# Fitting a minibinder to a DUF6984 protein

How can a binder cover oily side chains when acidic ones sit right beside them? Burying hydrophobic surface is favorable, but taking water from a carboxylate is costly unless a polar partner replaces it. The strands and loops of this site on the DUF6984 domain-containing protein from Acinetobacter boissieri pose that problem.

Target sequence: MELLISDELLVNSMRKLTQSEIYIIDKLVNDSNLVIKLYTSLNNYFCEDSLDGGMGSIKILTNDYNTIVEPILKTVDVQLIYQDLDKSTVSITLLLDQDNNLKELDCFKMDFSPLCEPLNKNNPLSLVKLS

Starting minibinder, 72 residues: MTSLLDYSEEEVAIIIYLAVQQAMLAQGIPDLEAIKKKAKEVIEEYLSADDEEKEEIQEILEEDSGFFDLLQ

The predicted pose of the binder on its target:
């Protein structure tokens, strides 16, 4: 009965990161001047899609719920930029809490349309420093 | 201070998005759907405005966001 309602409400499922998401997150982590905390290998993280209009943003989950959960506070000091198949520019960065734990991969497509294809590590990515 | 008039429309959209995001995060609003909805409104208003109005919008963004301080 309540499962029939789910056809009208897309409920994001918890999932593992794709290989392209791992590549992109790893590049942002390694190119940042911030020391970003990873509690395990990125292959072991879980995530769920953000409700952002299909732009590819994901909420990064942790299984360490025995500690105080900190809010998203800031973005990293780098971004990756590429063009989607429709030529619209996509900007990708990471959102962190105060202690530099991963909270969200933030994908912004400038025309606000959904991504034409999922994030793909083979796209030409340009690194931009924010400071 | 750098004027947004010197940037391309693509660069401006990204800069305004980040400024709106920073302002809303500072208010304790981390919801990317809400942030993107607000950013769309601001970006559309900016891109349709004449140059004088564009400068006024930038001044508001600078007051509401610490992001422009990081650009300098």
């Amino acid at each position: 009965m309540e499962l029939l309602i789910s056809d009208e409400l897309l409920v994001n499922s918890m999932r593992k990161l794709t290989q392209s998401e791992i590549y992109i997150i790893d590049k942002l982590v390694n190119d940042s001047n911030l020391v970003i905390k990873l509690y395990t290998s990125l292959n072991n993280y879980f995530c769920e899609d953000s409700l952002d209009g299909g732009m590819g943003s994901i909420k990064i989950l942790t299984n360490d719920y025995n500690t105080i959960v900190e809010p998203i506070l800031k973005t990293v000091d780098v971004q990756l930029i590429y063009q989607d198949l429709d030529k619209s520019t996509v900007s990708i960065t990471l959102l962190l809490d105060q202690d530099n734990n991963l909270k969200e991969l933030d994908c912004f497509k400038m025309d606000f349309s959904p991504l034409c294809e999922p994030l793909n590590k083979n796209n030409p990515l340009s690194l931009v420093k924010l400071s | 201070m750098t004027s947004l008039l010197d940037y391309s429309e693509e660069e401006v959209a990204i800069i305004i998005y980040l400024a709106v995001q920073q302002a809303m995060l500072a208010q304790g609003i981390p919801d990317l759907e809400a942030i993107k909805k607000k950013a769309k409104e601001v970006i559309e208003e900016y891109l349709s405005a004449d140059d004088e109005e564009k400068e006024e919008i930038q001044e508001i963004l600078e007051e509401d966001s610490g992001f422009f301080d990081l650009l300098q």

Every structure and binding outcome here comes from computation, not experiment. Each variant substitutes binder residues in the best design so far and is compared with that design.

## 1. p.Glu9Tyr, p.Tyr17Arg and p.Lys40Arg

Problem: Is this variant going to bind the target worse?

Solution: Yes, it is predicted to bind far worse. In helix 1, Tyr17 hydrogen-bonds to target Asp106 and rests against it and Phe108. Arginine forms a salt bridge instead, while binder Glu10 and Gln21 lose their hydrogen bonds. Positions 9 and 40 keep their contacts, so suspicion falls on position 17, though this variant cannot isolate it.

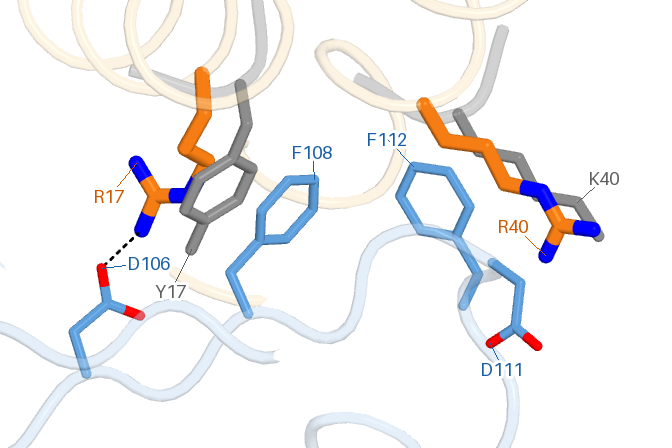
Substitutions p.Tyr17Arg and p.Lys40Arg, with old side chains gray, new ones orange, and target Asp106, Phe108, Asp111 and Phe112 blue. These views use one predicted model apiece and draw its polar contacts as dashes; the text goes by what most predictions agree on, which may be fewer bonds.

## 2. p.Tyr17Met

Problem: Is the p.Tyr17Met variant a stronger binder?

Solution: No, it is modelled as far weaker. Methionine still meets target Phe108 but loses Asp106, and packing by binder Leu32 and Ile43 also disappears. Tyrosine probably suits this spot by offering both a ring for the phenylalanine and a hydroxyl for the carboxylate.

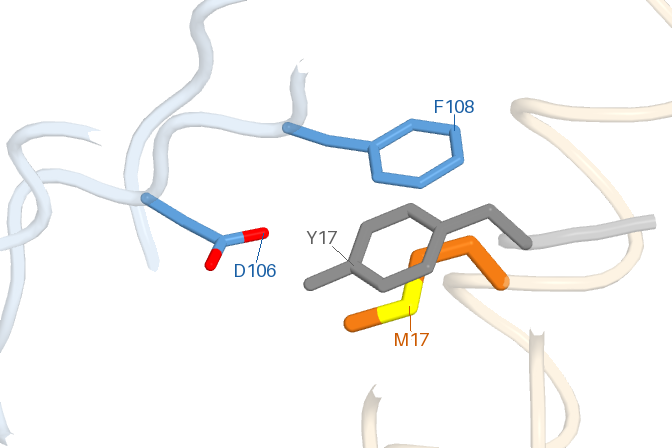
Substitution p.Tyr17Met beside target Asp106 and Phe108.

## 3. p.Ala13Arg

Problem: Is p.Ala13Arg bad news for binding?

Solution: No, good news: predicted binding rises, and the substitution is kept. Like alanine, this helix 1 arginine lies against target Met110, but it also hydrogen-bonds to that residue's backbone. A long side chain ending in hydrogen-bond donors likely explains the gain.

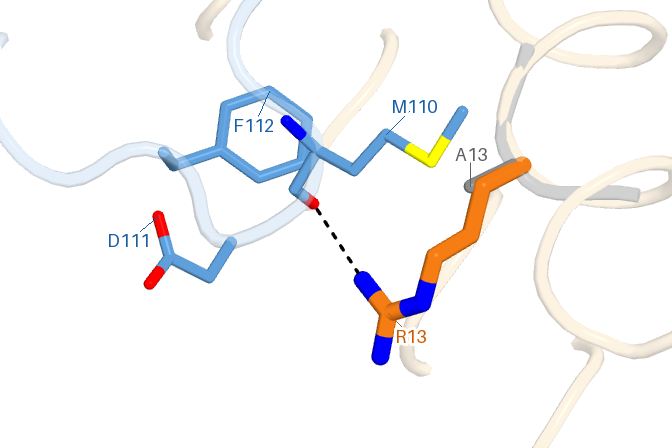
Substitution p.Ala13Arg beside target Met110, Asp111 and Phe112.

## 4. p.Gln21Arg and p.Pro30Gly

Problem: Does this pair raise binding?

Solution: It does in the prediction, and both are carried forward. In helix 1, Arg21 replaces glutamine's hydrogen bond to target Asp106 with a salt bridge, hydrogen-bonds to Thr93 and leans on Leu95. Glycine in the binder's loop gives up proline's contact with target Ile72. Charge pairing is a plausible cause, but neither substitution is tested alone.

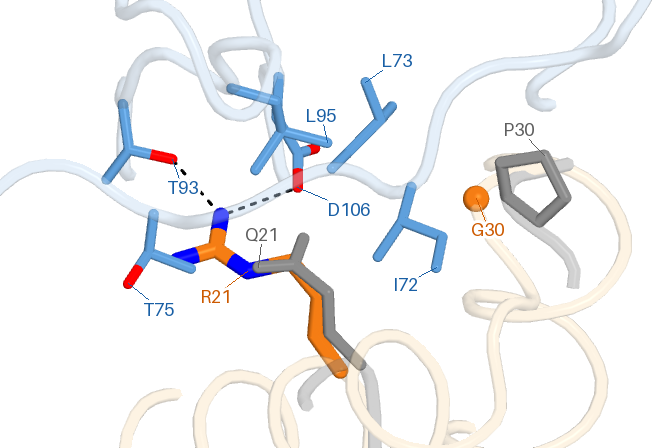
Substitutions p.Gln21Arg and p.Pro30Gly with target Ile72, Thr93, Leu95 and Asp106.

## 5. p.Glu10Ala, p.Leu18Asn and p.Leu70Lys

Problem: These substitutions would impair recognition of the target. True?

Solution: Not true; recognition is expected to improve, and all three stay. Ala10 gives up a hydrogen bond to target Thr89 but still touches Met110. The two leucines only grazed the target, whereas Asn18 in helix 1 hydrogen-bonds to target Gln79, and loop residue Lys70 rests on target Ser131. Polar side chains may suit these polar neighbors, although the credit cannot be divided.

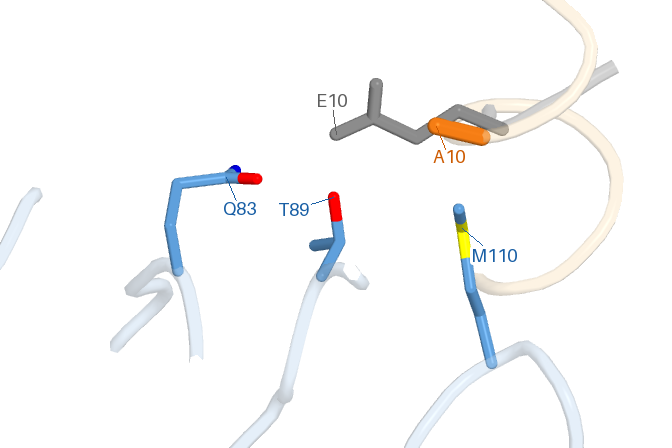
Substitution p.Glu10Ala with target Gln83, Thr89 and Met110.

## 6. p.Arg13Ala and p.Arg21Met

Problem: What does this pair do to affinity for the target?

Solution: It lowers predicted affinity. Ala13 loses the backbone hydrogen bond to target Met110. Met21 touches target Leu95 and Asp106 but supplies neither the salt bridge nor the bond to Thr93. A new hydrogen bond from binder Gln22 to target Thr75 apparently cannot compensate.

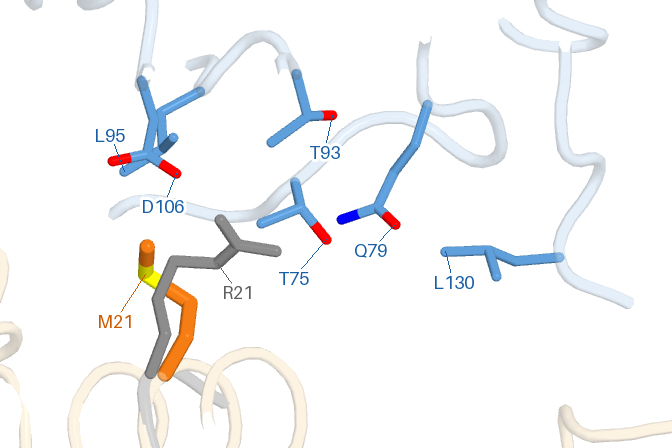
Substitution p.Arg21Met with target Thr75, Thr93, Leu95 and Asp106.

## 7. p.Leu25Met, p.Leu32Phe and p.Lys36His

Problem: Is this variant going to bind worse?

Solution: Yes, computed binding is worse. In helix 2, His36 loses lysine's salt bridges to target Asp52 and Asp106 and its hydrogen bonds to Ser57 and the Cys107 backbone. Phe32 trades target Glu104 for Ser50, Asp52 and Ser57, polar company for an oily ring. In helix 1, Met25 loses target Lys74, and Arg21 loses target Thr75 and Thr93. Any of these changes could contribute.

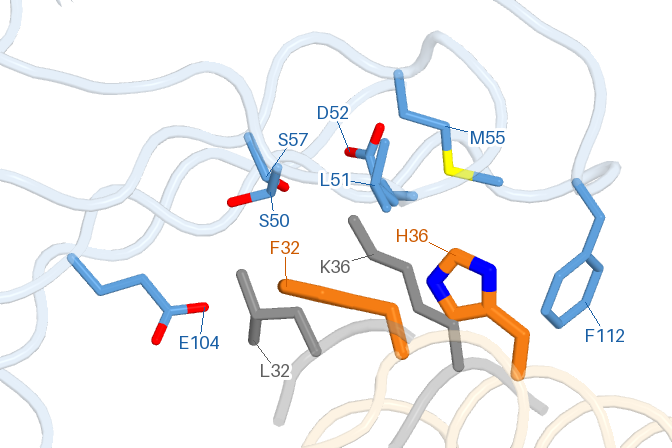
Substitutions p.Lys36His and p.Leu32Phe with target Ser50, Asp52, Met55, Ser57 and Glu104.

## 8. p.Arg13Ala and p.Ile43Phe

Problem: Is this variant a stronger binder?

Solution: No, it is predicted to be weaker. Phe43 in helix 2 meets target Phe112 just as isoleucine does. Ala13 again forfeits the bond to target Met110, and binder Arg21 lets go of target Thr93. The lost hydrogen bonds seem the likelier cause, though the larger ring may share the blame.

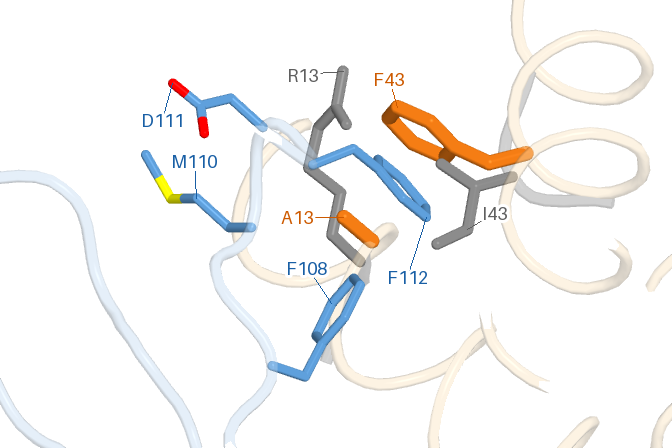
Substitutions p.Arg13Ala and p.Ile43Phe with target Phe108, Met110 and Phe112.

## 9. p.Tyr17Asp

Problem: Is p.Tyr17Asp bad news for binding?

Solution: Yes, modelled binding suffers badly. Aspartate still touches target Phe108 but loses the hydrogen bond and packing with Asp106, and binder Ile14 changes partners. The short side chain probably underfills the space while bringing negative charge toward an acidic patch.

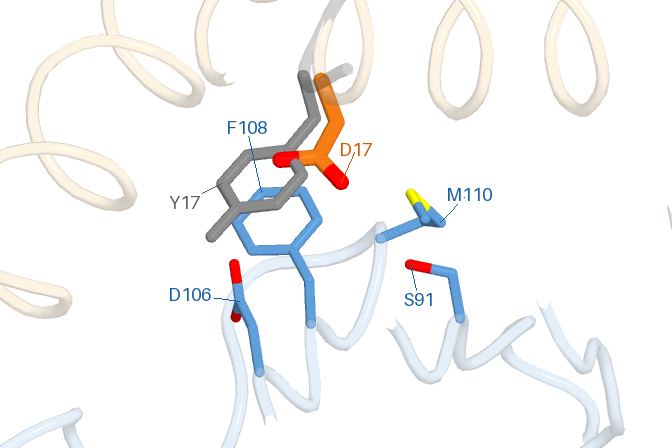
Substitution p.Tyr17Asp with target Ser91, Asp106, Phe108 and Met110.

## 10. p.Glu44Asp and p.Phe67Tyr

Problem: Does this pair raise binding?

Solution: It doesn't; predicted binding is about flat, and neither is kept. Position 44 in helix 2 has no lasting contact with either acid in place. At loop position 67, both rings lie against target Leu130, and the added hydroxyl finds no target partner.

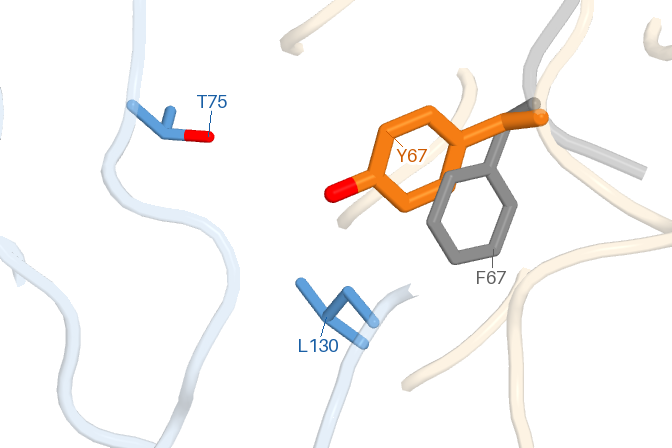
Substitution p.Phe67Tyr with target Thr75 and Leu130.

## 11. p.Ile14Val, p.Tyr17Leu and p.Leu25Glu

Problem: These helix 1 substitutions would impair recognition. True?

Solution: True, predicted recognition is severely impaired. The binder cannot be placed reliably, so its new contacts are unknown. Beforehand, Ile14 covers target Thr89, Ser91 and Phe108, and Leu25 sits against target Leu73, Lys74 and Leu95. Trimming one, charging the other and removing the ring and hydroxyl of binder Tyr17 plausibly loosens the whole helix.

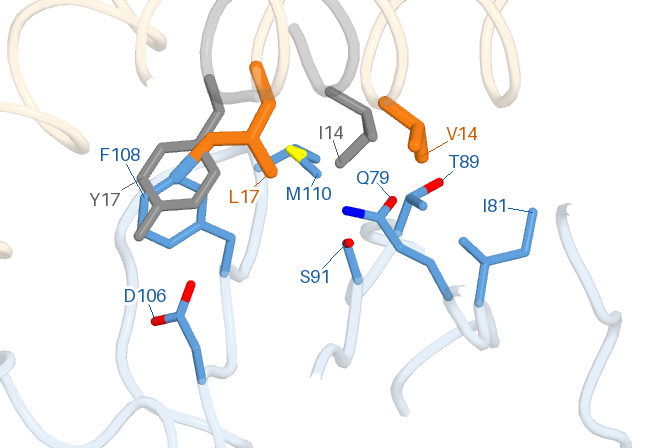
Substitutions p.Ile14Val and p.Tyr17Leu with target Thr89, Ser91, Asp106 and Phe108.

## 12. p.Glu33Gly and p.Lys37Ala

Problem: What does this pair do to affinity?

Solution: It leaves computed affinity about unchanged and is not adopted. In helix 2, Glu33 only brushes target Leu51, and glycine brushes Leu51 and Asp52. Position 37 makes no consistent contact, so there seems little to lose.

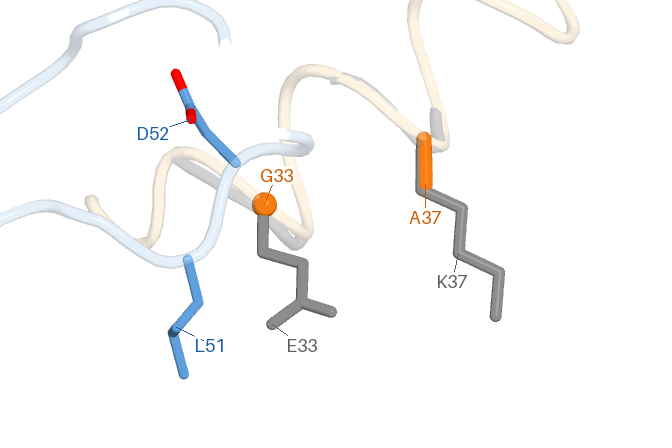
Substitutions p.Glu33Gly and p.Lys37Ala with target Leu51 and Asp52.

## 13. p.Lys37Ala

Problem: Is the variant with p.Lys37Ala alone going to bind worse?

Solution: No, it is expected to bind about equally. Neither side chain holds on to the target, which suggests this position lies outside the interface. The best design so far retains lysine.

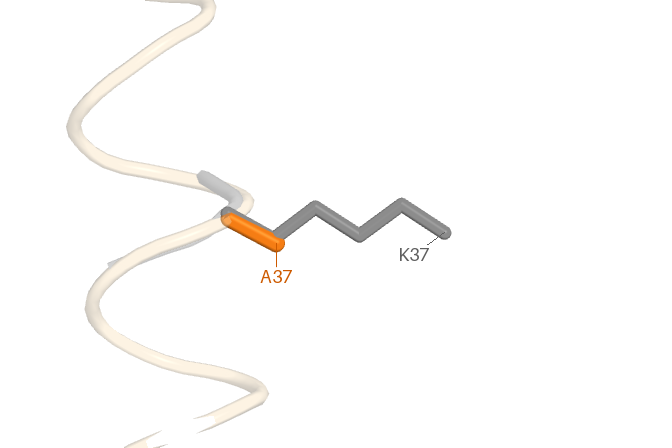
Substitution p.Lys37Ala, with no target residue near enough to draw.

## 14. p.Arg13Leu and p.Lys70Asn

Problem: Is this variant a stronger binder?

Solution: No, it is modelled as weaker. Leu13 preserves packing with target Met110 but cannot hydrogen-bond to its backbone, and Asn70 loses target Ser131. This fits a preference for a donor at position 13, although either loss could matter.

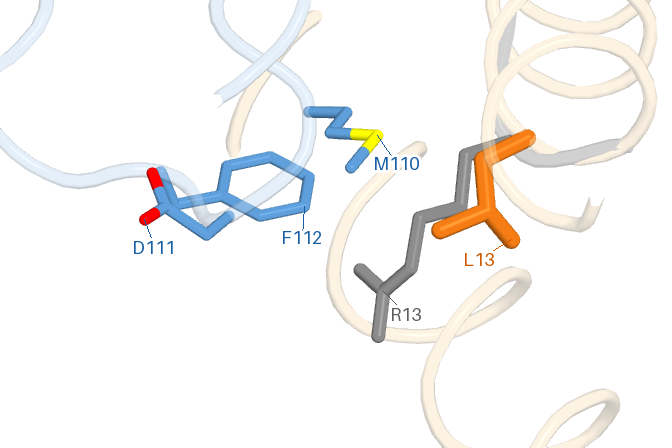
Substitution p.Arg13Leu with target Met110, Asp111 and Phe112.

## 15. p.Lys36Asn and p.Lys70His

Problem: Is this pair bad news for binding?

Solution: No, the prediction is roughly neutral, and neither is kept. Asn36 loses lysine's salt bridges and hydrogen bonds and merely skims the target, while binder Arg21 loses target Thr93. His70 retains target Ser131, and binder Leu25 gains target Ile72. The contacts do not explain why so much loss costs so little; Lys36 may matter less than it appears to.

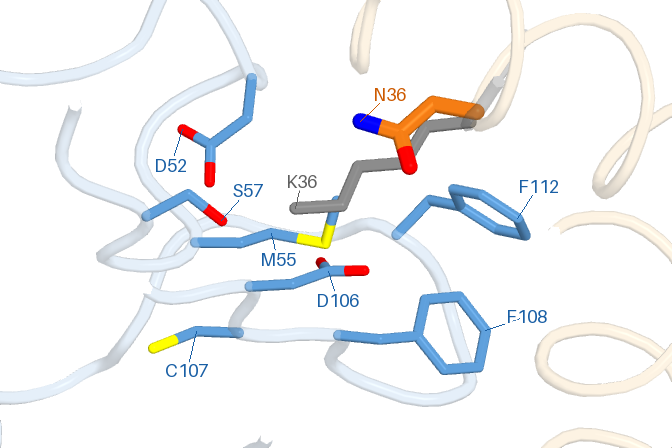
Substitution p.Lys36Asn with target Asp52, Met55, Ser57, Asp106 and Phe112.

## 16. p.Arg21Trp, p.Leu25Lys and p.Lys40Gly

Problem: Do these substitutions raise binding?

Solution: They don't; predicted binding falls sharply, with no trustworthy arrangement of the complex. Tryptophan cannot reproduce arginine's salt bridge to target Asp106, Lys25 puts charge where leucine meets target Leu73 and Leu95, and Gly40 removes the side chain resting on target Phe112. Each is a possible cause.

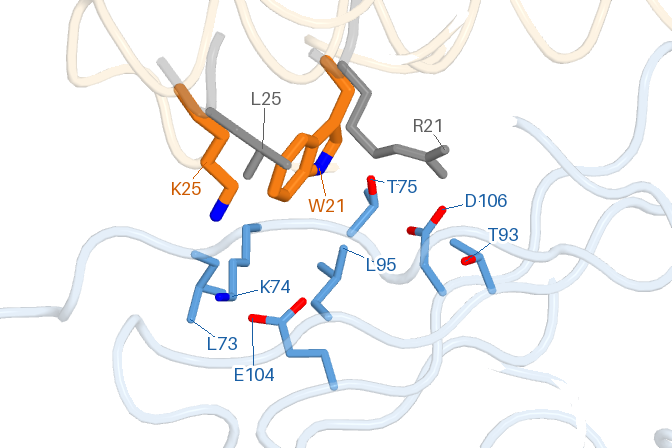
Substitutions p.Arg21Trp and p.Leu25Lys with target Leu73, Thr93, Leu95 and Asp106.

## What this target wants

The best design overall is variant 5, which carries p.Glu10Ala, p.Ala13Arg, p.Leu18Asn, p.Gln21Arg, p.Pro30Gly and p.Leu70Lys. It is predicted to bind far better than the start, with a confidently modelled interface.

Final sequence: MTSLLDYSEAEVRIIIYNAVRQAMLAQGIGDLEAIKKKAKEVIEEYLSADDEEKEEIQEILEEDSGFFDKLQ

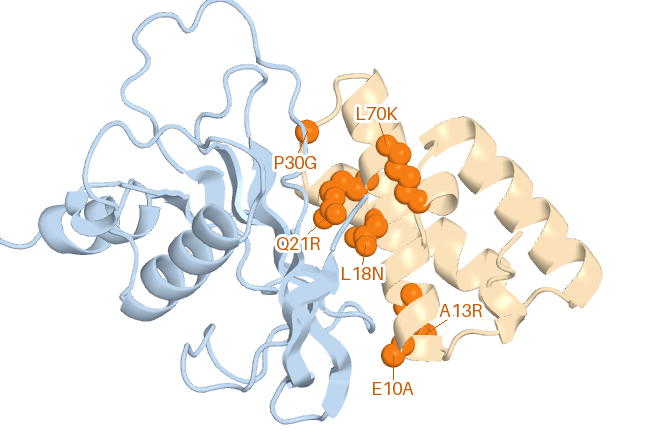
The final complex, with the target pale blue, the binder pale orange and side chains that differ from the start as orange spheres.

The predictions favor a first helix that combines packing with polar partners. The clearest evidence, from single substitutions, supports Tyr17 against target Asp106 and Phe108, and Arg13 reaching the backbone of target Met110. Grouped substitutions support Arg21 pairing with target Asp106, Asn18 bonding to target Gln79, and hydrophobic Ile14 and Leu25.

In helix 2, Leu32 covers target Glu104 and Asp106, while Lys40 and Ile43 meet target Phe112. Loop residues Phe67 and Lys70 rest on target Leu130 and Ser131. Binder positions 33, 37 and 44 appear tolerant, and even the well-connected Lys36 is replaceable in one combination.

Above all, the predictions favor keeping Tyr17 over an aliphatic or charged replacement. They also argue, less directly, against nonpolar side chains at positions 13 and 21 and against charge at position 25.